The target is a cupin type-2 domain-containing protein from Actinomycetes.

Target sequence: MSPIDLFDRAVHLLPDGTVESGERRMATDGGGWQLAVFHVDSDADVHAEHWEMHPASDEAVCCLRGSLRLYLRPDIAGAPETTVHLTAGTAFLVPRRRWHRFELDEPSDIMSIGLRGGTRQEPV

Starting nanobody, numbered sequentially along the chain: QVQLVESGGGLVQAGGSLRLSCAASGRPLSLFSMAWFRQAPGKEREFVAAVSPSGRTNYADSVKGRFTISRDNAKNTVFLQMNSLKPEDTAVYYCAARFLPSRSFSVGEFDYWGQGTQVTVSS

The predicted pose of the binder on its target:
């Protein structure tokens, strides 16, 4: 059994407890959770100009290296925006259906765990 | 939904050049990593070149130094400049787009595909 290069492959966590390596995808057909690691160099790589929302699950967003900011869009007009700073070794749990976006402080390595089915994006 | 339409394919003599275009519609191209793949008869679809949203490029070893990928986000278009063409470059060329960043360029990581354009290089 060989180690998986997380920058090359995703880990799929299936409902029956099976864990397997696979390709990264925006949607998974089997309802399985996807653990994926991304190397990102600039705001463009994290789609900083768009809000993103995942309706199917909460999402764990982890910073493995570097530094970035996560913004949660307020649900109520006029409410303050939430800003979360993520540095190496920290994670934030984004509730499902919460619109969020990212900006980088520096090139970073990010891990995401969630269900990406039905994901939507809107311009900032 | 993203729609991708390739153009610019054709018949060319060995040593010649072609420029392929991929026009995107539905979503801004700036959101995506864009790539070209190709498939010769009886072979698997293979990676040719990619360009990230930040502009970082990657090339298959077989085309390095001969092919150049570029993007024009204002025109929502990706290009593949193919120079010093060889008969082994003969294939259907596909434009593809993916949202998630990756070091891998496997076919299954790309969310949207064009219909392909034929490139034929004669000796």
């Amino acid at each position: 059994m060989s180690p998986i290069d997380l920058f090359d492959r995703a880990v799929h966590l299936l409902p029956d407890g099976t864990v397997e390596s696979g390709e990264r995808r925006m949607a998974t057909d089997g309802g399985g959770w996807q653990l994926a690691v991304f190397h990102v160099d600039s705001d463009a790589d994290v789609h900083a100009e768009h809000w993103e929302m995942h309706p199917a699950s909460d999402e764990a967003v982890c910073c493995l290296r570097g530094s970035l900011r996560l913004y949660l869009r307020p649900d109520i007009a006029g409410a303050p925006e939430t800003t979360v700073h993520l540095t190496a070794g920290t994670a934030f749990l984004v509730p499902r259906r919460r619109w969020h976006r990212f900006e980088l402080d520096e090139p970073s390595d990010i891990m995401s765990i969630g269900l990406r089915g039905g994901t939507r994006q809107e311009p900032v | 939904q993203v729609q991708l339409v390739e153009s610019g394919g054709g018949l060319v003599q060995a040593g010649g050049s072609l420029r392929l275009s991929c026009a995107a519609s539905g979503r801004p191209l700036s959101l995506f990593s864009m790539a070209w793949f190709r498939q010769a008869p009886g072979k698997e679809r293979e990676f040719v070149a990619a360009v990230s949203p930040s502009g970082r490029t990657n090339y298959a070893d077989s085309v390095k130094g001969r092919f150049t990928i570029s993007r024009d986000n204002a025109k929502n278009t990706v290009f593949l400049q193919m120079n010093s063409l060889k008969p082994e470059d003969t294939a259907v060329y596909y434009c593809a787009a993916r949202f998630l960043p990756s070091r891998s360029f496997s076919v299954g990581e790309f969310d949207y595909w064009g219909q392909g354009t034929q490139v034929t290089v004669s000796s």

Every structure and binding effect described here is a computer prediction, not a measurement.

## Round 1: Ser106Thr

Problem: True or false: Ser106Thr, in the nanobody's CDR3 loop, strengthens predicted binding to the target.

Solution: False; predicted binding is essentially unchanged. Ser106 hydrogen-bonds to the target's Glu23 and rests against it. Threonine keeps the bond but loses the packing, and the binder's Glu109 drops its hydrogen bond to the backbone of target Arg24. The shared hydroxyl seems to do much the same job in either residue. Serine stays.

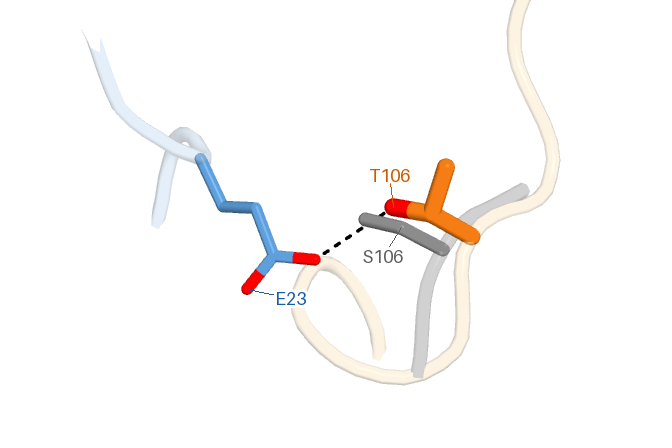
Ser106Thr beside Glu23, with the old side chain in gray, the new one in orange and target residues in blue. Each close-up shows one of several predicted models, with close polar atoms joined by dashes; the text goes by what most predictions agree on, which may be fewer bonds.

## Round 2: Ser106Phe

Problem: Does the Ser106Phe variant show enhanced predicted affinity over the running best?

Solution: No, predicted affinity is diminished. The variant has no reliable pose, so its contacts are unknown. Phenylalanine cannot supply serine's hydrogen bond to target Glu23, and a nonpolar ring is probably a poor neighbour for that carboxylate. The starting design remains the running best.

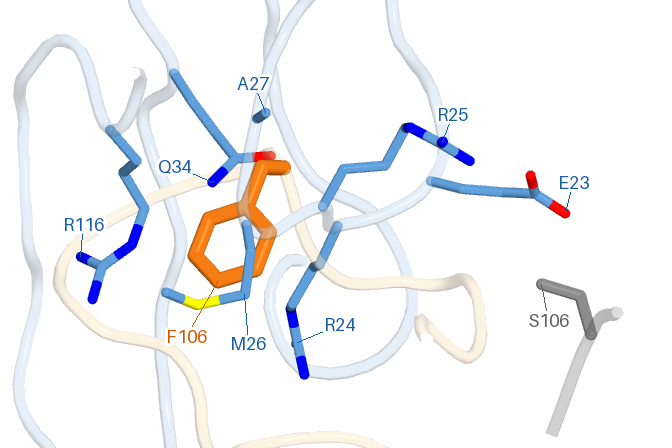
Ser106Phe laid onto the earlier design's pose, near target residues Glu23 through Ala27.

## Round 3: Leu31Arg

Problem: Does Leu31Arg, in CDR1, bring about stronger predicted binding than that of the running best?

Solution: No, predicted binding weakens. Leu31 lies against the target's His47 and His50, and its backbone hydrogen-bonds to His47. With arginine, the nanobody cannot be placed with confidence. These rings may prefer a compact, nonpolar partner to a long, charged one. Leucine is kept.

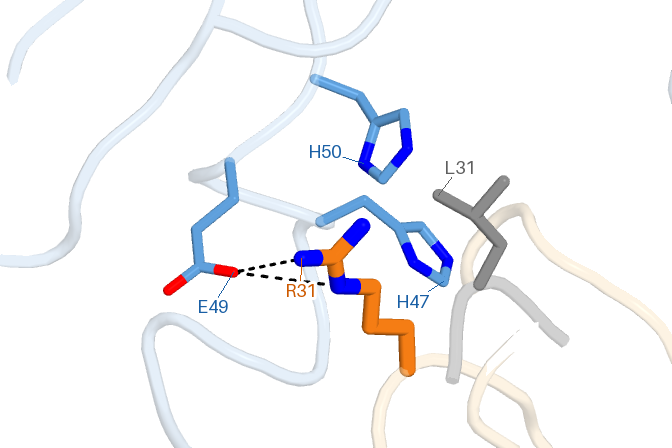
Leu31Arg with the target's His47, Glu49 and His50.

## Round 4: Ser54Thr/Gly108Ser

Problem: True or false: Ser54Thr/Gly108Ser, in CDR2 and CDR3 respectively, improves modelled binding.

Solution: False; modelled binding gets weaker. In the running best, Ser54 hydrogen-bonds to target Asp45, while the backbone of Gly108 bonds to target Glu23 and Arg25. The variant yields no trustworthy pose. Both replacements add bulk at close polar contacts, so either could be responsible, and both are dropped.

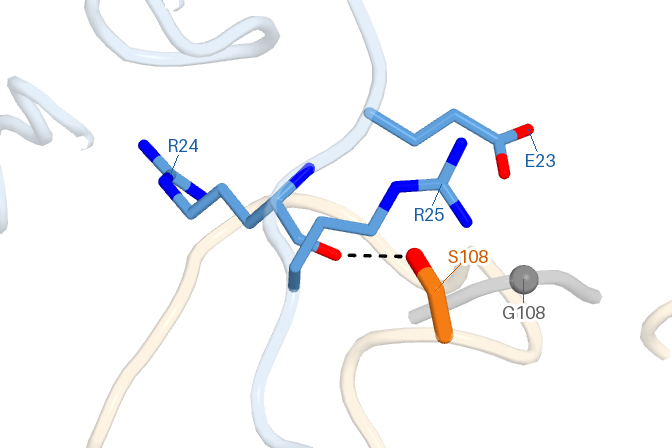
Gly108Ser next to the target's Glu23, Arg24 and Arg25.

## Round 5: Pro53Asn/Leu100Tyr

Problem: Is Pro53Asn/Leu100Tyr, in CDR2 and CDR3, predicted to have enhanced affinity over the running best?

Solution: Yes, predicted affinity is enhanced. Pro53 touches only target Ala44, whereas asparagine also reaches Asp45 and uses its amide to hydrogen-bond to His47. Leu100 sits among the target's Arg24, Arg25, Met26, Phe38 and Arg116. Tyrosine keeps Met26 and Phe38 and trades the arginines for His47, surroundings that should suit an aromatic ring.

Elsewhere, the binder's Asp111 picks up target Ala27 and its Pro101 leaves Phe38. The credit cannot be divided between the replacements, and both enter the running best.

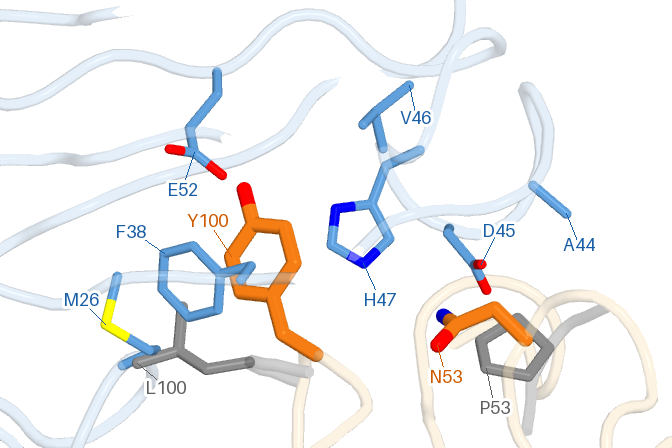
Pro53Asn and Leu100Tyr among target residues including Met26, Phe38, Ala44, Asp45 and His47.

## Round 6: Phe99Leu/Gly108Ser

Problem: Does Phe99Leu/Gly108Ser, both in CDR3, give stronger computed binding than the running best?

Solution: No, computed binding weakens. Phe99 spans the target's Met26, Ala27, His47 and Gln121. The smaller leucine holds on to His47 alone, through packing and a backbone hydrogen bond. Gly108 now only grazes target Glu23, whereas serine hydrogen-bonds to it and presses against it.

The lost packing could matter, but so could the loss of glycine's backbone freedom. Neither replacement is adopted from this round.

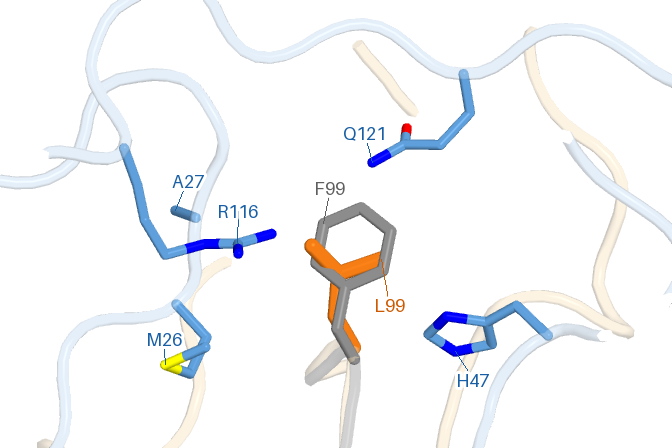
Phe99Leu with the target's Met26, Ala27, His47, Arg116 and Gln121.

## Round 7: Ser52Lys/Arg56Phe

Problem: True or false: Ser52Lys/Arg56Phe, both in CDR2, is predicted to strengthen binding.

Solution: False; binding is predicted to get weaker. Arg56 lies against target Asp41 and forms a salt bridge with it, and Ser52 just brushes target Asp45. No dependable pose emerges for the variant. Phenylalanine cannot make that salt bridge, and lysine may be too long for serine's place despite the nearby acid. The running best stands.

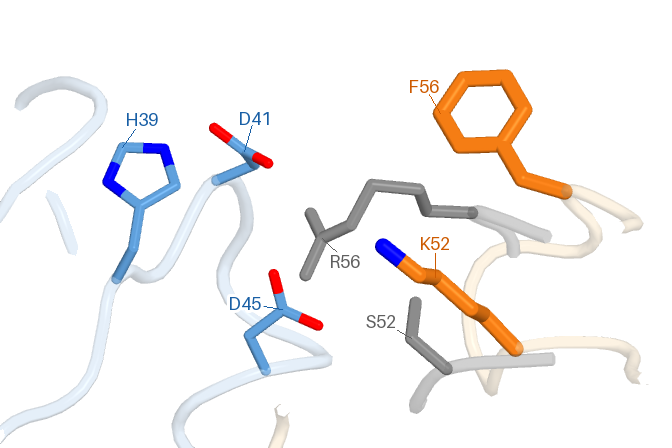
Ser52Lys and Arg56Phe near the target's His39, Asp41 and Asp45.

## Round 8: Tyr100Trp/Ser102Leu

Problem: Does the CDR3 variant Tyr100Trp/Ser102Leu show enhanced modelled affinity over the running best?

Solution: No, modelled affinity is greatly diminished. Tyr100 nestles against target Met26, Phe38 and His47, while Ser102 hydrogen-bonds to target Arg24 and the backbone of Phe7. The variant's placement is too uncertain to read. Tryptophan may overfill the tyrosine's space, and leucine has no hydroxyl for serine's bonds. Both are discarded.

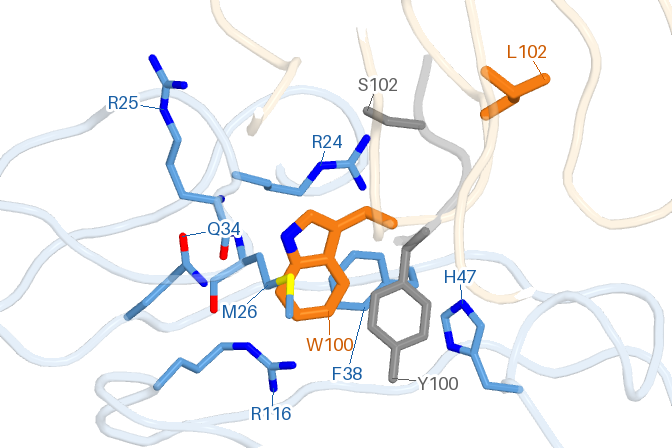
Tyr100Trp and Ser102Leu with target residues including Arg24, Met26, Phe38 and His47.

## Round 9: Ser30Tyr/Ser54Arg

Problem: Is Ser30Tyr/Ser54Arg, in CDR1 and CDR2, expected to bind more strongly than the running best?

Solution: No, expected binding weakens sharply. Ser30 skims the target's Ala44, His47 and His50, and the backbone of Ser54 hydrogen-bonds to target Asp45. The variant finds no convincing pose. Arginine beside an aspartate looks attractive, but one or both of these large side chains may crowd the approach. Both serines stay.

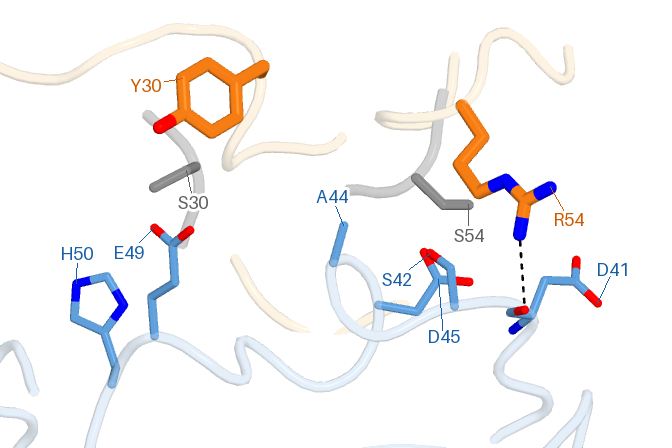
Ser30Tyr and Ser54Arg near target residues including Asp41, Ala44, Asp45 and His50.

## Round 10: Ser52Ala

Problem: True or false: Ser52Ala, in CDR2, strengthens computed binding to the target.

Solution: False; computed binding gets weaker. Serine's faint touch on target Asp45 gives way to no consistent contact. The binder's Asn53 also leaves Asp45, its Ser104 leaves Asp8, and its Glu109 loses the bond to Arg24's backbone. Meanwhile, binder residues Leu31, Phe99 and Tyr100 reach Gln121, Glu52 and Arg116, respectively.

These mixed shifts do not clearly explain the result, though the hydroxyl may help shape CDR2. Serine is retained.

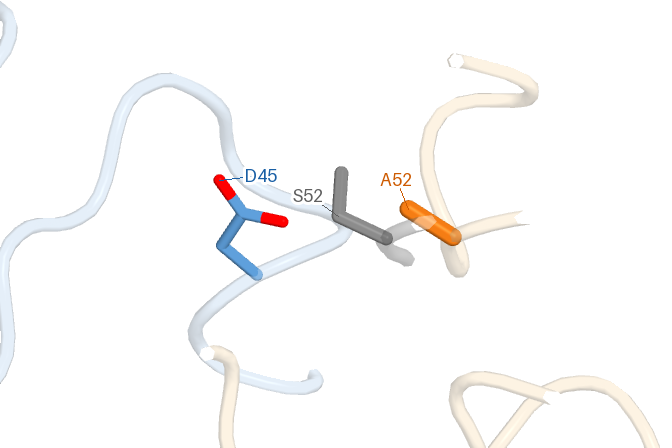
Ser52Ala beside the target's Asp45.

## Round 11: Phe99Leu/Ser106Arg

Problem: Does the CDR3 variant Phe99Leu/Ser106Arg show enhanced predicted affinity over the running best?

Solution: Yes, predicted affinity is greatly enhanced. Where Ser106 offers a hydrogen bond to target Glu23, arginine forms salt bridges with both Glu23 and Asp8 and hydrogen-bonds to Asp8's backbone. It also lies against target Arg9, despite their like charges. Leu99 keeps target Met26 and His47 but gives up Ala27 and Gln121.

The binder's Ser104 loses its packing on Asp8, and its Glu109 now sits close to the like-charged Glu23. The salt bridges are a plausible source of the gain, although neither replacement is tested alone. Both are carried forward.

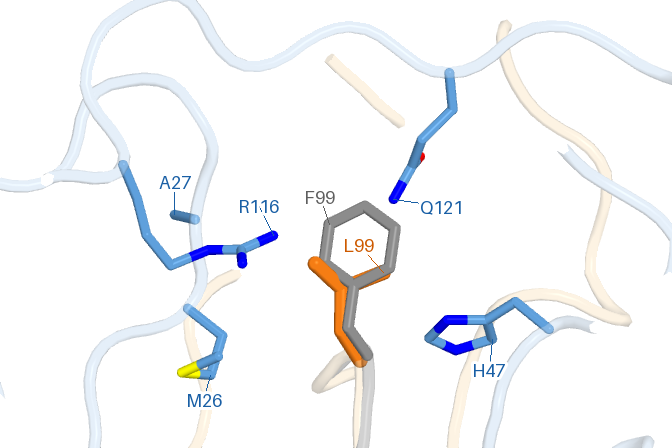
Phe99Leu among the target's Met26, Ala27, His47, Arg116 and Gln121.

## Round 12: Glu109Ser

Problem: Does Glu109Ser, in CDR3, bring about stronger modelled binding than that of the running best?

Solution: Yes, stronger modelled binding results. Glu109 holds a negative charge near the target's Glu23, whereas the small, neutral serine makes only glancing contact there. The binder's Tyr112 also settles against target Ala27. The benefit probably comes from relieving repulsion, which shows that a replacement can help without making a bond of its own. Ser109 joins the running best.

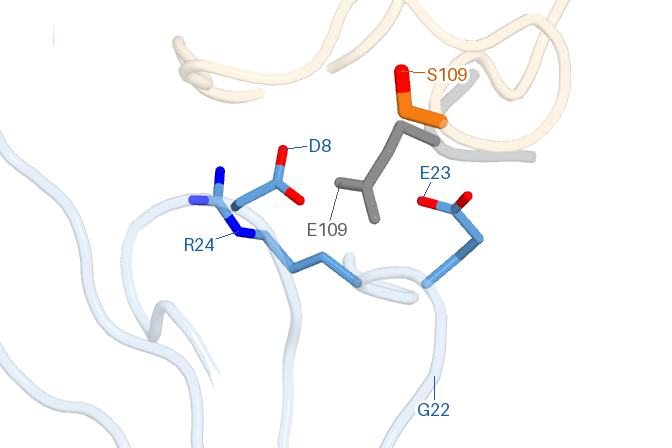
Glu109Ser with the target's Asp8, Gly22, Glu23 and Arg24.

## Round 13: Arg103His/Ser109Tyr

Problem: True or false: Arg103His/Ser109Tyr, both in CDR3, strengthens predicted binding.

Solution: False; predicted binding gets much weaker. His103 preserves arginine's packing and backbone-to-backbone hydrogen bond with target Phe7, but loses the salt bridge to Asp5. Tyr109 goes far beyond serine's light touch, contacting target Asp8, Arg9, Glu23 and Arg24 and bonding to Asp8's backbone.

At the same time, the binder's Arg106 loses its own bond to that backbone, its packing on Arg9 and its salt bridge to Glu23. Tyrosine appears to displace a more useful neighbour, though His103 may share the blame. Neither is kept.

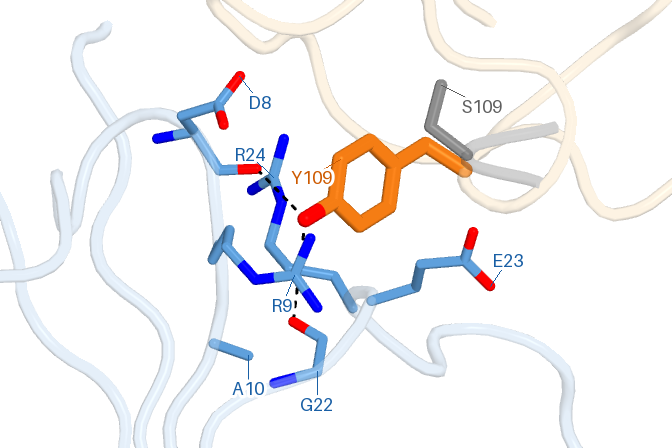
Ser109Tyr among target residues including Asp8, Arg9, Glu23 and Arg24.

## Round 14: Arg106Asp

Problem: Does the Arg106Asp variant, in CDR3, show enhanced computed affinity over the running best?

Solution: No, computed affinity is severely diminished. The salt bridges to target Asp8 and Glu23 vanish, and aspartate puts a like charge beside Asp8. The binder's Ser102 and Ser104 gain hydrogen bonds to Asp8, while its Ser54 and Gly108 lose backbone bonds to Asp45 and Arg25.

This lone replacement supports the idea that the acidic pair favors a positive partner. It also fits the earlier results with threonine and phenylalanine, neither of which supplies one. Arginine stays.

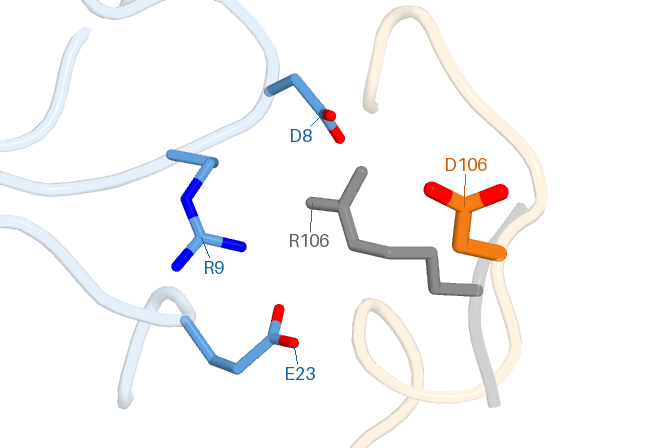
Arg106Asp with the target's Asp8, Arg9 and Glu23.

## Round 15: Leu31Tyr/Ser102Asp

Problem: Does Leu31Tyr/Ser102Asp, in CDR1 and CDR3, produce stronger predicted binding than the running best?

Solution: No, predicted binding weakens. Tyr31 keeps leucine's contacts with target His47, His50 and Gln121 and adds a hydrogen bond to Glu52. Asp102 turns serine's loose contact with target Arg24 into a salt bridge, but brings its charge close to Asp8. The binder's Leu99 stops packing against His47, while its Ser104 gains a bond to Asp8.

Repulsion or disturbed packing may outweigh the new bonds. Both replacements are left behind.

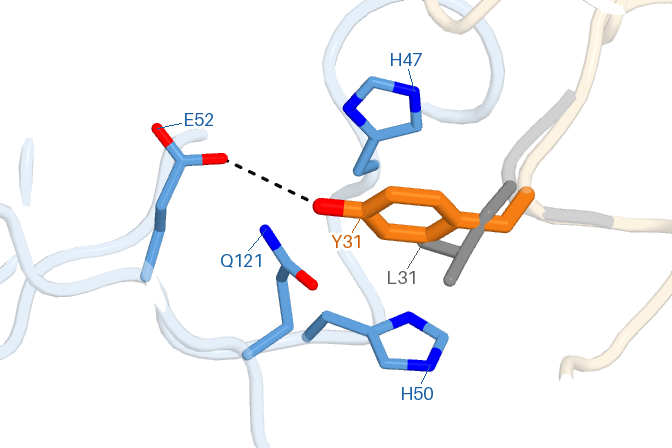
Leu31Tyr with the target's His47, His50, Glu52 and Gln121.

## Round 16: Asp111Gln

Problem: True or false: Asp111Gln, in CDR3, improves modelled binding to the target.

Solution: False; modelled binding is about the same. Asp111 rests on target Ala27, while glutamine only brushes Arg24. The binder's Ser102 and Ser104 gain hydrogen bonds to Asp8 and its Arg103 packs against Asp5, but its Ser54 and Gly108 lose backbone bonds to Asp45 and Arg25. The changes seem to cancel, suggesting that charge at position 111 matters little. Aspartate remains.

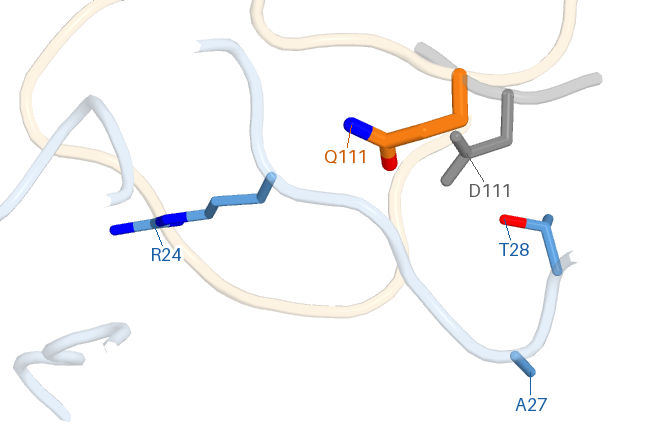
Asp111Gln near the target's Arg24, Ala27 and Thr28.

## What the target wants

The best design overall comes from round 12 and carries Pro53Asn/Phe99Leu/Leu100Tyr/Ser106Arg/Glu109Ser. It is predicted to bind far better than the starting nanobody, with moderate confidence in the modelled interface.

Final sequence: QVQLVESGGGLVQAGGSLRLSCAASGRPLSLFSMAWFRQAPGKEREFVAAVSNSGRTNYADSVKGRFTISRDNAKNTVFLQMNSLKPEDTAVYYCAARLYPSRSFRVGSFDYWGQGTQVTVSS

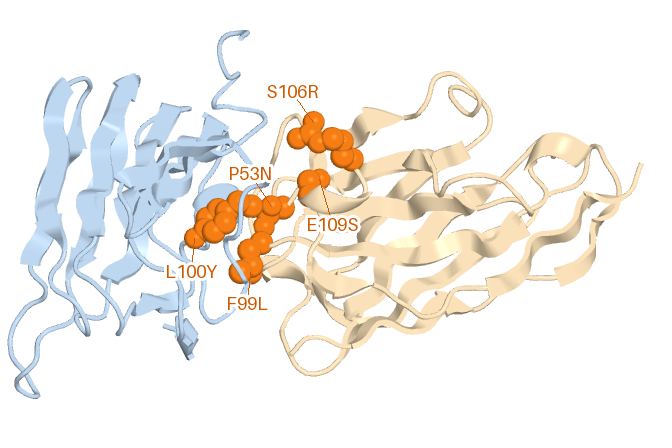
The final complex, with the target in pale blue, the binder in pale orange and side chains that differ from the start as orange spheres.

The predictions favor positive side chains that reach the target's acids. The clearest case is binder Arg106, paired with Asp8 and Glu23, with a small, neutral residue at 109 to leave it room. Binder Arg103 and Arg56 pair with Asp5 and Asp41, though neither is changed in isolation.

Around target His47, the favored design relies on packing. Binder Leu31 also meets His50 and Gln121, Leu99 meets Ala27, and Tyr100 meets Met26 and Phe38. Near target Ala44 and Asp45, the binder keeps the small polar residues Ser52, Asn53 and Ser54, and it keeps Gly108 for a backbone bond to target Arg25.

The predictions discourage negative charge beside target Asp8 or Glu23, phenylalanine at binder position 106, arginine at 31 and alanine at 52. Enlarging the binder's Ser30, Ser52, Ser54, Ser102, Gly108 or Ser109 also fares poorly, but always alongside another replacement, so those warnings are less certain.